# Side-chain changes in a minibinder against a Rhodococcus SRPBCC family protein

The target was an SRPBCC family protein from Rhodococcus.

Target sequence: MLTVHAEVRTPLDQKLVWGRIGDFFAIHRWHPDAEHTARDDSRNSVRCVALQGGGEAIEELINQTEQSYSYKMVGGSIPVCNYQATVAVARDGESGETVVSWDAEFDADGIPAEQARQLITGFYEGGLAAAVR

Starting binder sequence: SPHLRGFPPPMKLLIRFPARAVRMALEAGATPEELRELRAEKRALYEGDPKAERAFDALVDEVDRAAQ

Folding the sequences together gives this model.
């Protein structure tokens, strides 16, 4: 089981950032590598994300709060399996900064483990940087 | 990117994302030494795959030229 943790810190208000990124079905509106998102008409709480340059991720929402959501991959062309992840915002009470985090657990599927880790890390880092611009 | 032409879509991401990490480090003010170290670290992901190594190098060379 591989894990990825990525985070960024920002002086932006926590509710402002969550307003940008907290809609599971709107990742394409903020993530630079997400070209398009469609809801799966046959399954509630499933998104189909078309990726820039080709490929897709089909993902099911597990849980959502006012500051987090968690989801799992259920299909697509991304070379990982047993994938679960959480996107969250929180306030650091000492600094006053907003902390935006993205955590995953998964296995590599047909590629070296370090390539799989870097694939997920790259997607998260690119997205988190855009989220706080 | 023309440098990724001919790769399967998953491989395009596997090359583009580490090359983007180098661009992001440059934009964050990394020194030339820090960038060389990061580039070498990321390039090691493609050890034994000359096509992927060349594509990665080409993408990072564009970063260096854009910084001029």

Every structure and effect on binding described here was computed, and none was measured.

## Helix 1 and the surface around target Asp33

The first step changed binder arginine 20 to tyrosine and was predicted to weaken binding greatly. Arg20, in helix 1, had formed a salt bridge with target Asp33 and a hydrogen bond to the backbone of target Gly122. The variant could not be placed reliably, perhaps because a neutral ring cannot replace that charge pairing. The starting binder remained the working design.

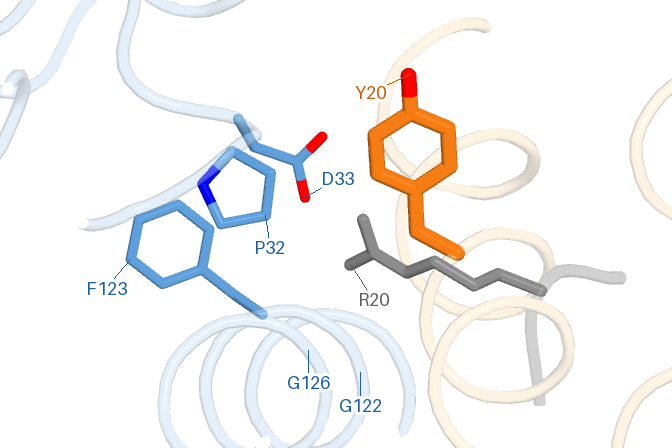
Arginine 20 to tyrosine near target Asp33 and Gly122, with the old side chain gray, the new one orange and target residues blue. The close-ups each come from a single predicted structure, whose polar contacts are dashed; some don't hold up in repeat predictions, and the text doesn't count them.

Step 2 combined histidine 3 to tyrosine with phenylalanine 17 to valine, and predicted binding weakened sharply. Loop position 3 made no consistent target contact with either residue. In helix 1, Phe17 had rested against target Asp33, Leu119, Gly122 and Phe123, whereas valine reached only Leu119 and Gly122. Binder Met24 gained contact with target Gly126. Reduced coverage at position 17 may have contributed, although this step did not separate the changes.

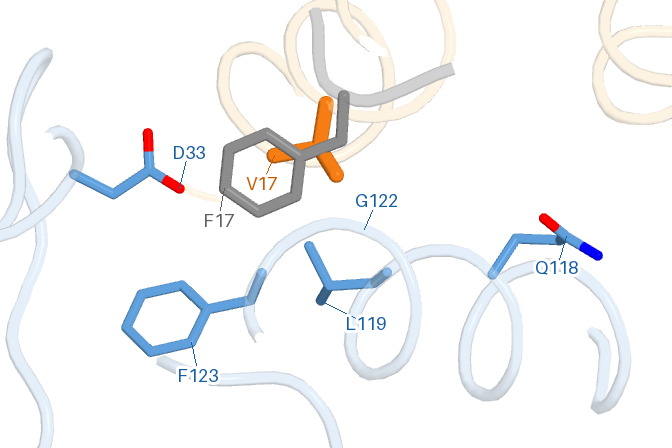
Phenylalanine 17 to valine beside target Asp33, Leu119, Gly122 and Phe123.

Proline 9 to alanine and phenylalanine 17 to tyrosine, made together in step 3, were predicted to weaken binding severely. Pro9 had lain against target Gly54, near the start of helix 1. Alanine removed its rigid ring, while tyrosine added a hydroxyl to a closely surrounded side chain. Either could have mattered, and the complex was too uncertain to tell.

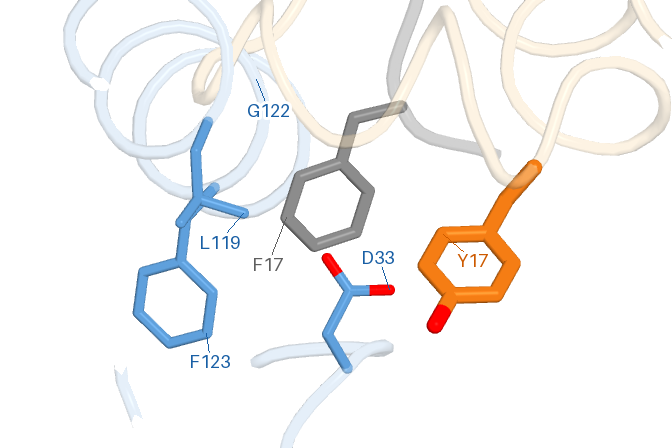
Phenylalanine 17 to tyrosine, overlaid on the earlier design's pose, with target Asp33, Leu119, Gly122 and Phe123.

In step 4, arginine 16 to lysine with lysine 42 to isoleucine gave much weaker predicted binding. Arg16 had paired with target Asp33 and hydrogen-bonded to the backbone of target Gln52, while Lys42, in helix 2, had hydrogen-bonded to target Gln118. Lysine keeps arginine's charge but not its broad guanidinium group, and isoleucine has no side-chain donor. No dependable arrangement emerged, and neither change could be singled out.

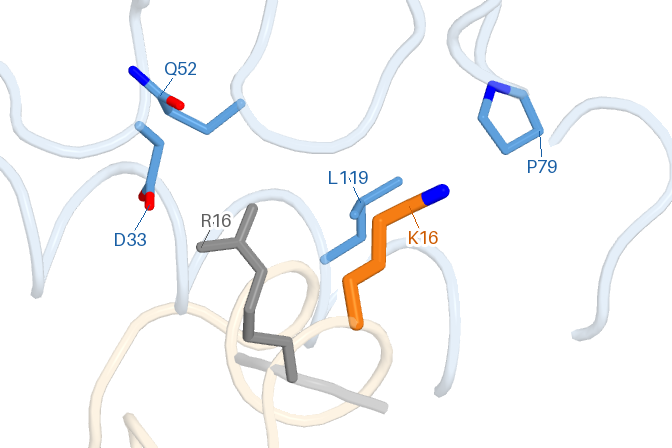
Arginine 16 to lysine, overlaid on the earlier design's pose, near target Asp33 and Gln52.

Step 5 changed arginine 16 to valine alone and was predicted to weaken binding substantially. The short, nonpolar side chain only grazed target Asp33, Gln52 and Gly53, without the salt bridge or hydrogen bond. Binder Pro10, Leu13 and Met24 also lost their contacts with target Pro79, Leu119 and Glu125, respectively, suggesting that the helix as a whole sat less snugly.

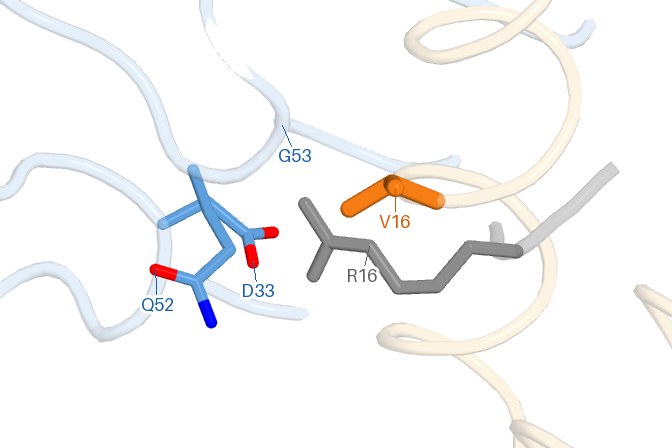
Arginine 16 to valine beside target Asp33, Gln52 and Gly53.

With arginine 20 to glutamate in step 6, predicted binding became far weaker and the binder's position was unresolved. The change put a negative charge where a positive one had met target Asp33, so repulsion may have compounded the loss of the salt bridge.

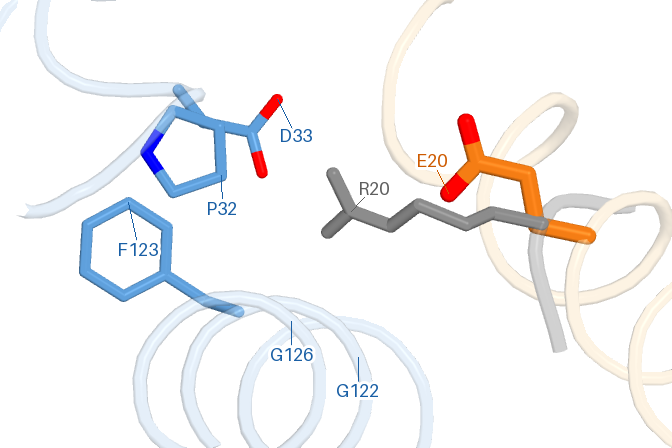
Arginine 20 to glutamate near target Pro32, Asp33 and Gly122.

## Binder contacts along the target helix

Step 7 changed leucine 45 to valine, which was predicted to weaken binding markedly. Leu45, in helix 2, had leaned against target Glu114 and Gln118, and its backbone had hydrogen-bonded to target Gln115. The variant had no trustworthy placement. Valine is shorter and less suited to helices, so it may have compromised both reach and backbone geometry.

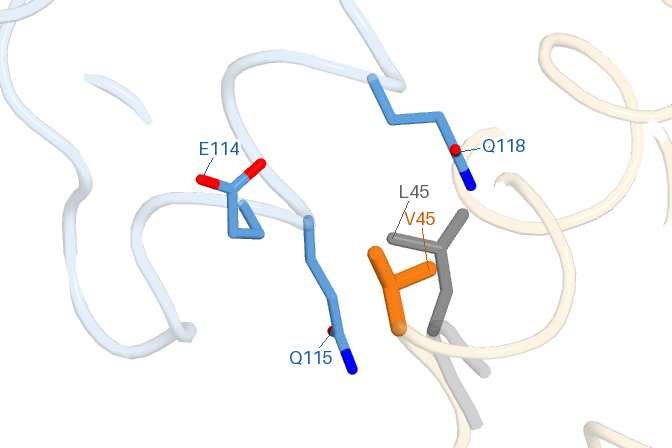
Leucine 45 to valine beside target Glu114, Gln115 and Gln118.

Arginine 20 to phenylalanine, in step 8, was predicted to weaken binding drastically, leaving the complex poorly defined. The ring could reproduce neither the salt bridge to target Asp33 nor the hydrogen bond to Gly122. Together with tyrosine and glutamate, it suggested that this site needed a positively charged donor more than bulk.

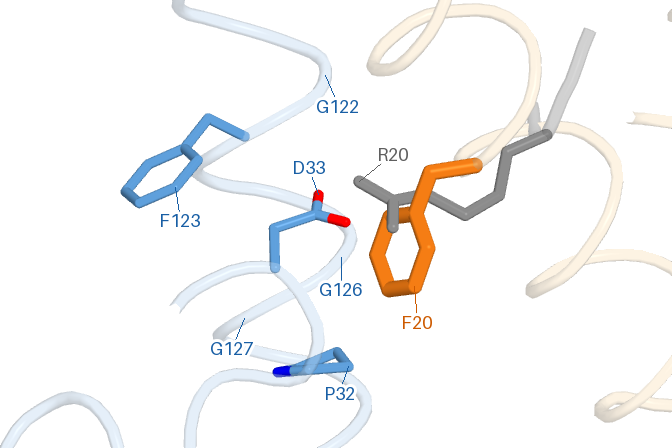
Arginine 20 to phenylalanine near target Asp33, Gly122, Phe123 and Gly126.

Step 9 paired leucine 14 to asparagine with arginine 20 to valine, and predicted binding weakened greatly. Leu14, in helix 1, had covered target Ile111, Gln115 and Leu119, a largely nonpolar patch that would offer asparagine little. No reliable complex was obtained. Because losing Arg20 had been costly by itself, the effect of Asn14 remained unknown.

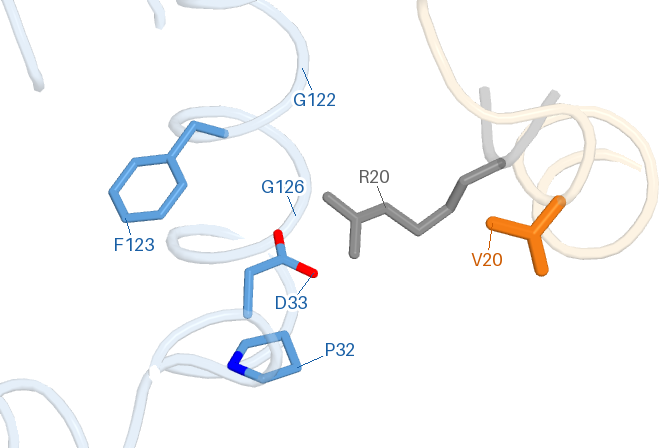
Arginine 20 to valine, overlaid on the earlier design's pose, near target Asp33 and Gly122.

## The N-terminal turns of helix 1

In step 10, proline 9 to arginine was predicted to weaken binding considerably. Arginine still touched target Gly54, as proline had, so the contacts did not explain the result. Proline's fixed backbone may have helped to shape the start of the helix.

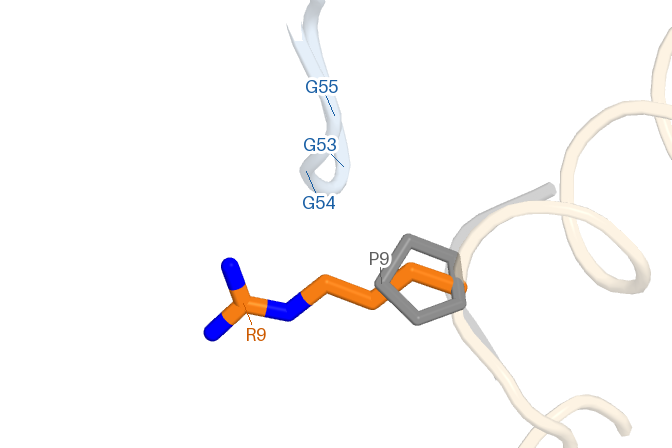
Proline 9 to arginine beside target Gly53, Gly54 and Gly55.

Leucine 13 to arginine followed in step 11, with far weaker predicted binding. Leu13 had made a hydrophobic contact with target Leu119. The variant could not be positioned with confidence, plausibly because a long, charged side chain is costly to bury against a nonpolar surface.

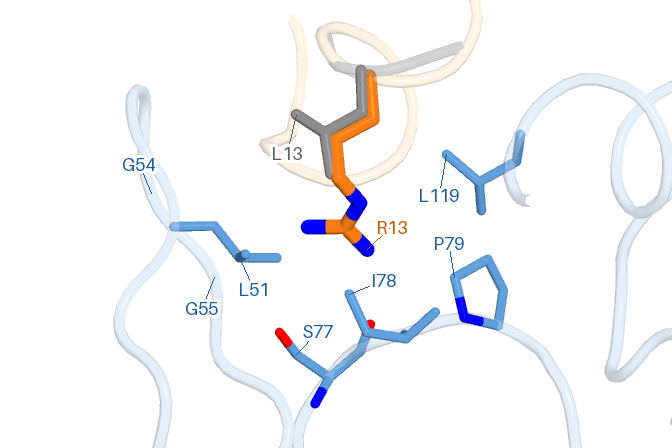
Leucine 13 to arginine, overlaid on the earlier design's pose, among target Leu51, Ile78, Pro79 and Leu119.

Step 12 made two changes, proline 9 to lysine and leucine 14 to tyrosine, which together were predicted to weaken binding severely. The proline next to target Gly54 was again removed, and a larger ring replaced the leucine facing target Gln115 and Leu119. Flexibility or crowding could have been responsible, but the binder's placement was too doubtful to decide.

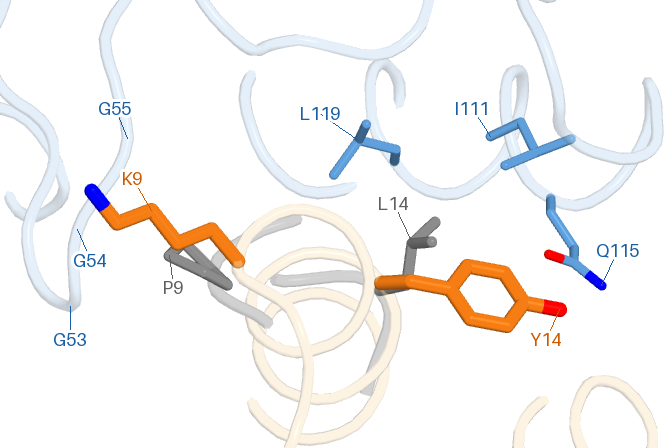
Leucine 14 to tyrosine and proline 9 to lysine, with target Gly54, Ile111, Gln115 and Leu119.

For lysine 12 to glutamate with leucine 13 to methionine, in step 13, the prediction was much weaker binding and no well-defined complex. Lys12 had only brushed target Gly53. Its charge was reversed near a surface bearing Asp33, while a more flexible side chain replaced the leucine against target Leu119. Their separate effects were unknown, and the working design was still the starting binder.

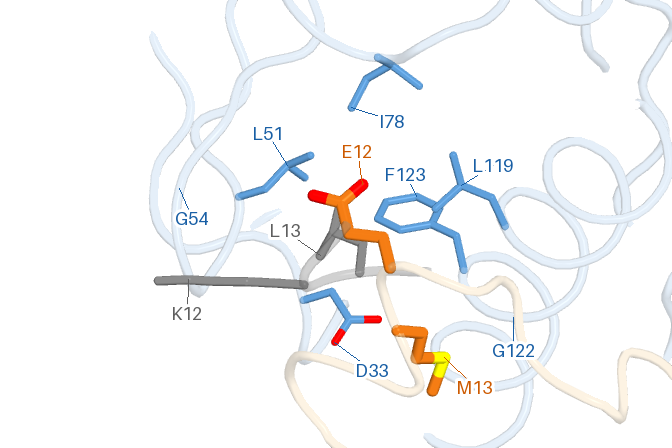
Leucine 13 to methionine and lysine 12 to glutamate, overlaid on the earlier design's pose, near target Asp33, Gly54 and Leu119.

## The middle of helix 1

Step 14 changed alanine 19 to valine and was predicted to strengthen binding. Neither residue made a persistent target contact. Elsewhere, binder Pro18 came against target Gln118, while Leu14 lost contact with target Ile111 and Met24 with target Glu125. The benefit was presumably indirect, perhaps a small shift in how the helix was seated. Val19 was carried into the working design.

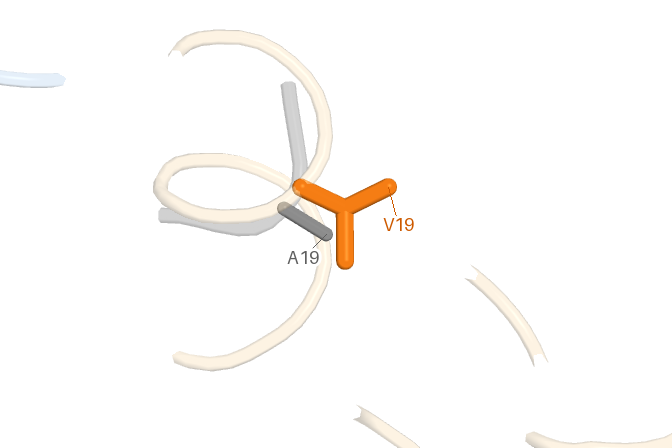
Alanine 19 to valine, with no target residue close enough to be drawn.

In step 15, phenylalanine 17 to valine was made alone in this new background, and predicted binding weakened sharply. As before, valine kept target Leu119 and Gly122 but lost Asp33 and Phe123. Binder Pro10 and Pro18 parted from target Pro79 and Gln118, respectively. New contacts of Met24 with target Gly126 and Leu45 with target Gln115 evidently did not compensate.

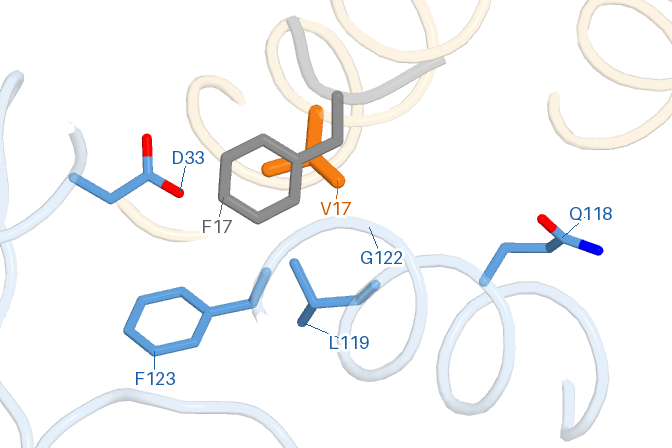
Phenylalanine 17 to valine near target Asp33, Gln118, Leu119 and Phe123.

Phenylalanine 17 to threonine together with proline 18 to serine, in step 16, was predicted to strengthen binding. Of the ring's former partners, Thr17 touched only target Gly122, while Ser18 kept the contact with target Gln118. Binder Lys12, Leu13 and Arg16 settled against target Gly53, Asp33 and Gln52, respectively.

Threonine is about the size of valine, so side-chain size alone could not explain the outcomes at position 17. Removing a mid-helix proline restores a backbone hydrogen-bond donor and may have let the helix fit differently, or threonine's hydroxyl may have helped. Neither change was tried alone, and both entered the working design.

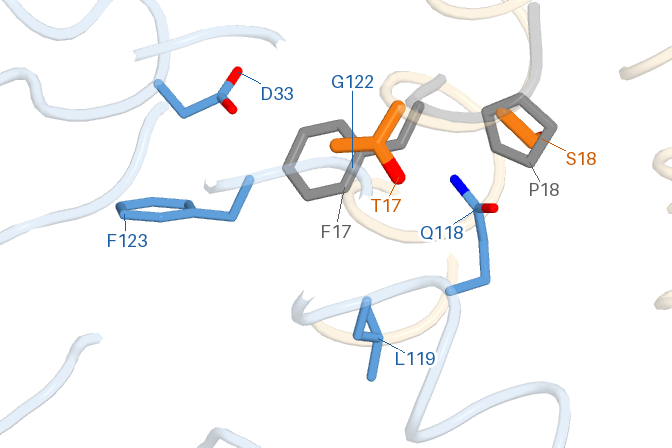
Phenylalanine 17 to threonine and proline 18 to serine beside target Gln118, Leu119 and Gly122.

## Contacts around target Gln115 and Asp33

Step 17 changed leucine 45 to alanine, which was predicted to weaken binding. The backbone hydrogen bond to target Gln115 survived, but side-chain contact with Glu114, Gln115 and Gln118 disappeared. Binder Ser18 and Lys42 also disengaged from target Gln118, and Lys12 from target Gly53. Since alanine suits helices well, this result and the earlier valine suggested that leucine's reach mattered. Leu45 was retained.

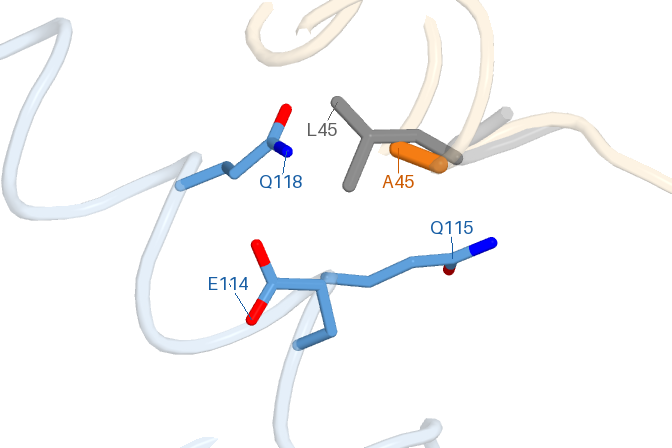
Leucine 45 to alanine beside target Glu114, Gln115 and Gln118.

Arginine 16 to threonine, in step 18, left predicted binding essentially unchanged. Threonine only skimmed target Asp33, giving up the salt bridge and the contacts with target Gln52. The contacts did not explain why this was tolerated when valine had not been, although both the side chain's polarity and the surrounding sequence differed. The working design kept Arg16.

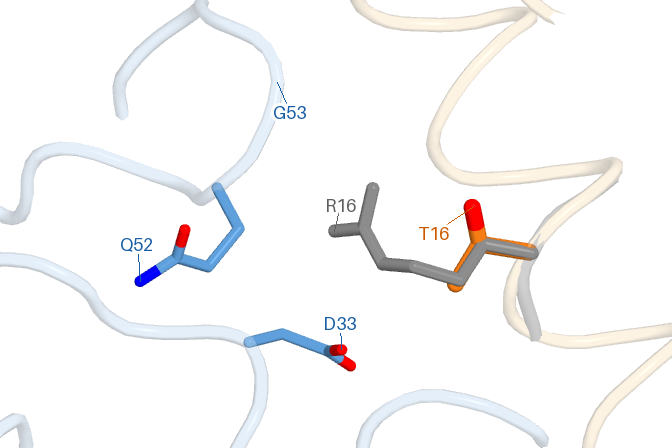
Arginine 16 to threonine near target Asp33, Gln52 and Gly53.

## The resulting interface

The best design came from step 16 and carried alanine 19 to valine, phenylalanine 17 to threonine and proline 18 to serine. It was predicted to bind far more strongly than the starting binder, through a confidently modelled interface.

Final binder sequence: SPHLRGFPPPMKLLIRTSVRAVRMALEAGATPEELRELRAEKRALYEGDPKAERAFDALVDEVDRAAQ

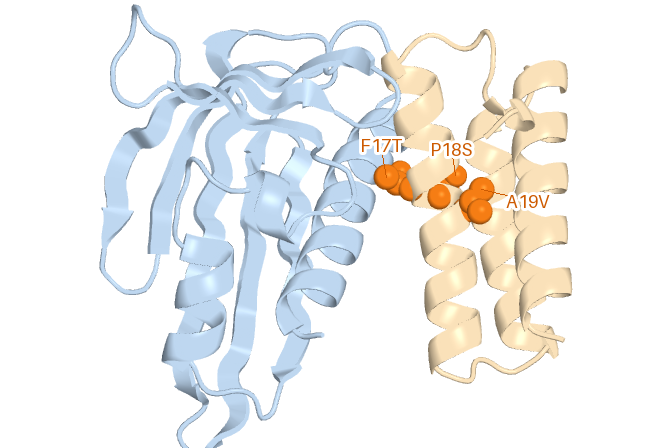
The whole final complex, with the target pale blue, the binder pale orange and the side chains that differ from the start as orange spheres.

The predictions favored arginine at binder position 20, bridging target Asp33 and the Gly122 backbone; aromatic and acidic replacements were strongly disfavored. They also favored leucine at 45, long enough to cover target Glu114, Gln115 and Gln118, over valine or alanine. Arg16 engaged target Asp33 and Gln52 but appeared less essential, since threonine was tolerated in the final background, although valine was costly in the starting one.

Early in helix 1, the predictions favored proline at 9 against the target's glycine-rich turn and leucine at 13 against target Leu119, with arginine to be avoided at both. Binder Lys12, Leu14 and Lys42 also contacted the target, but were changed only in pairs, so the case for keeping them was less direct. Pro10 and Met24, which touched target Pro79 and Glu125, were never varied.

In the middle of the helix, the predictions favored the small, polar Thr17 and Ser18 as a pair, facing target Gly122 and Gln118, with Val19 away from the interface. Valine at 17 was disfavored in both variants that carried it, each of which still had Pro18.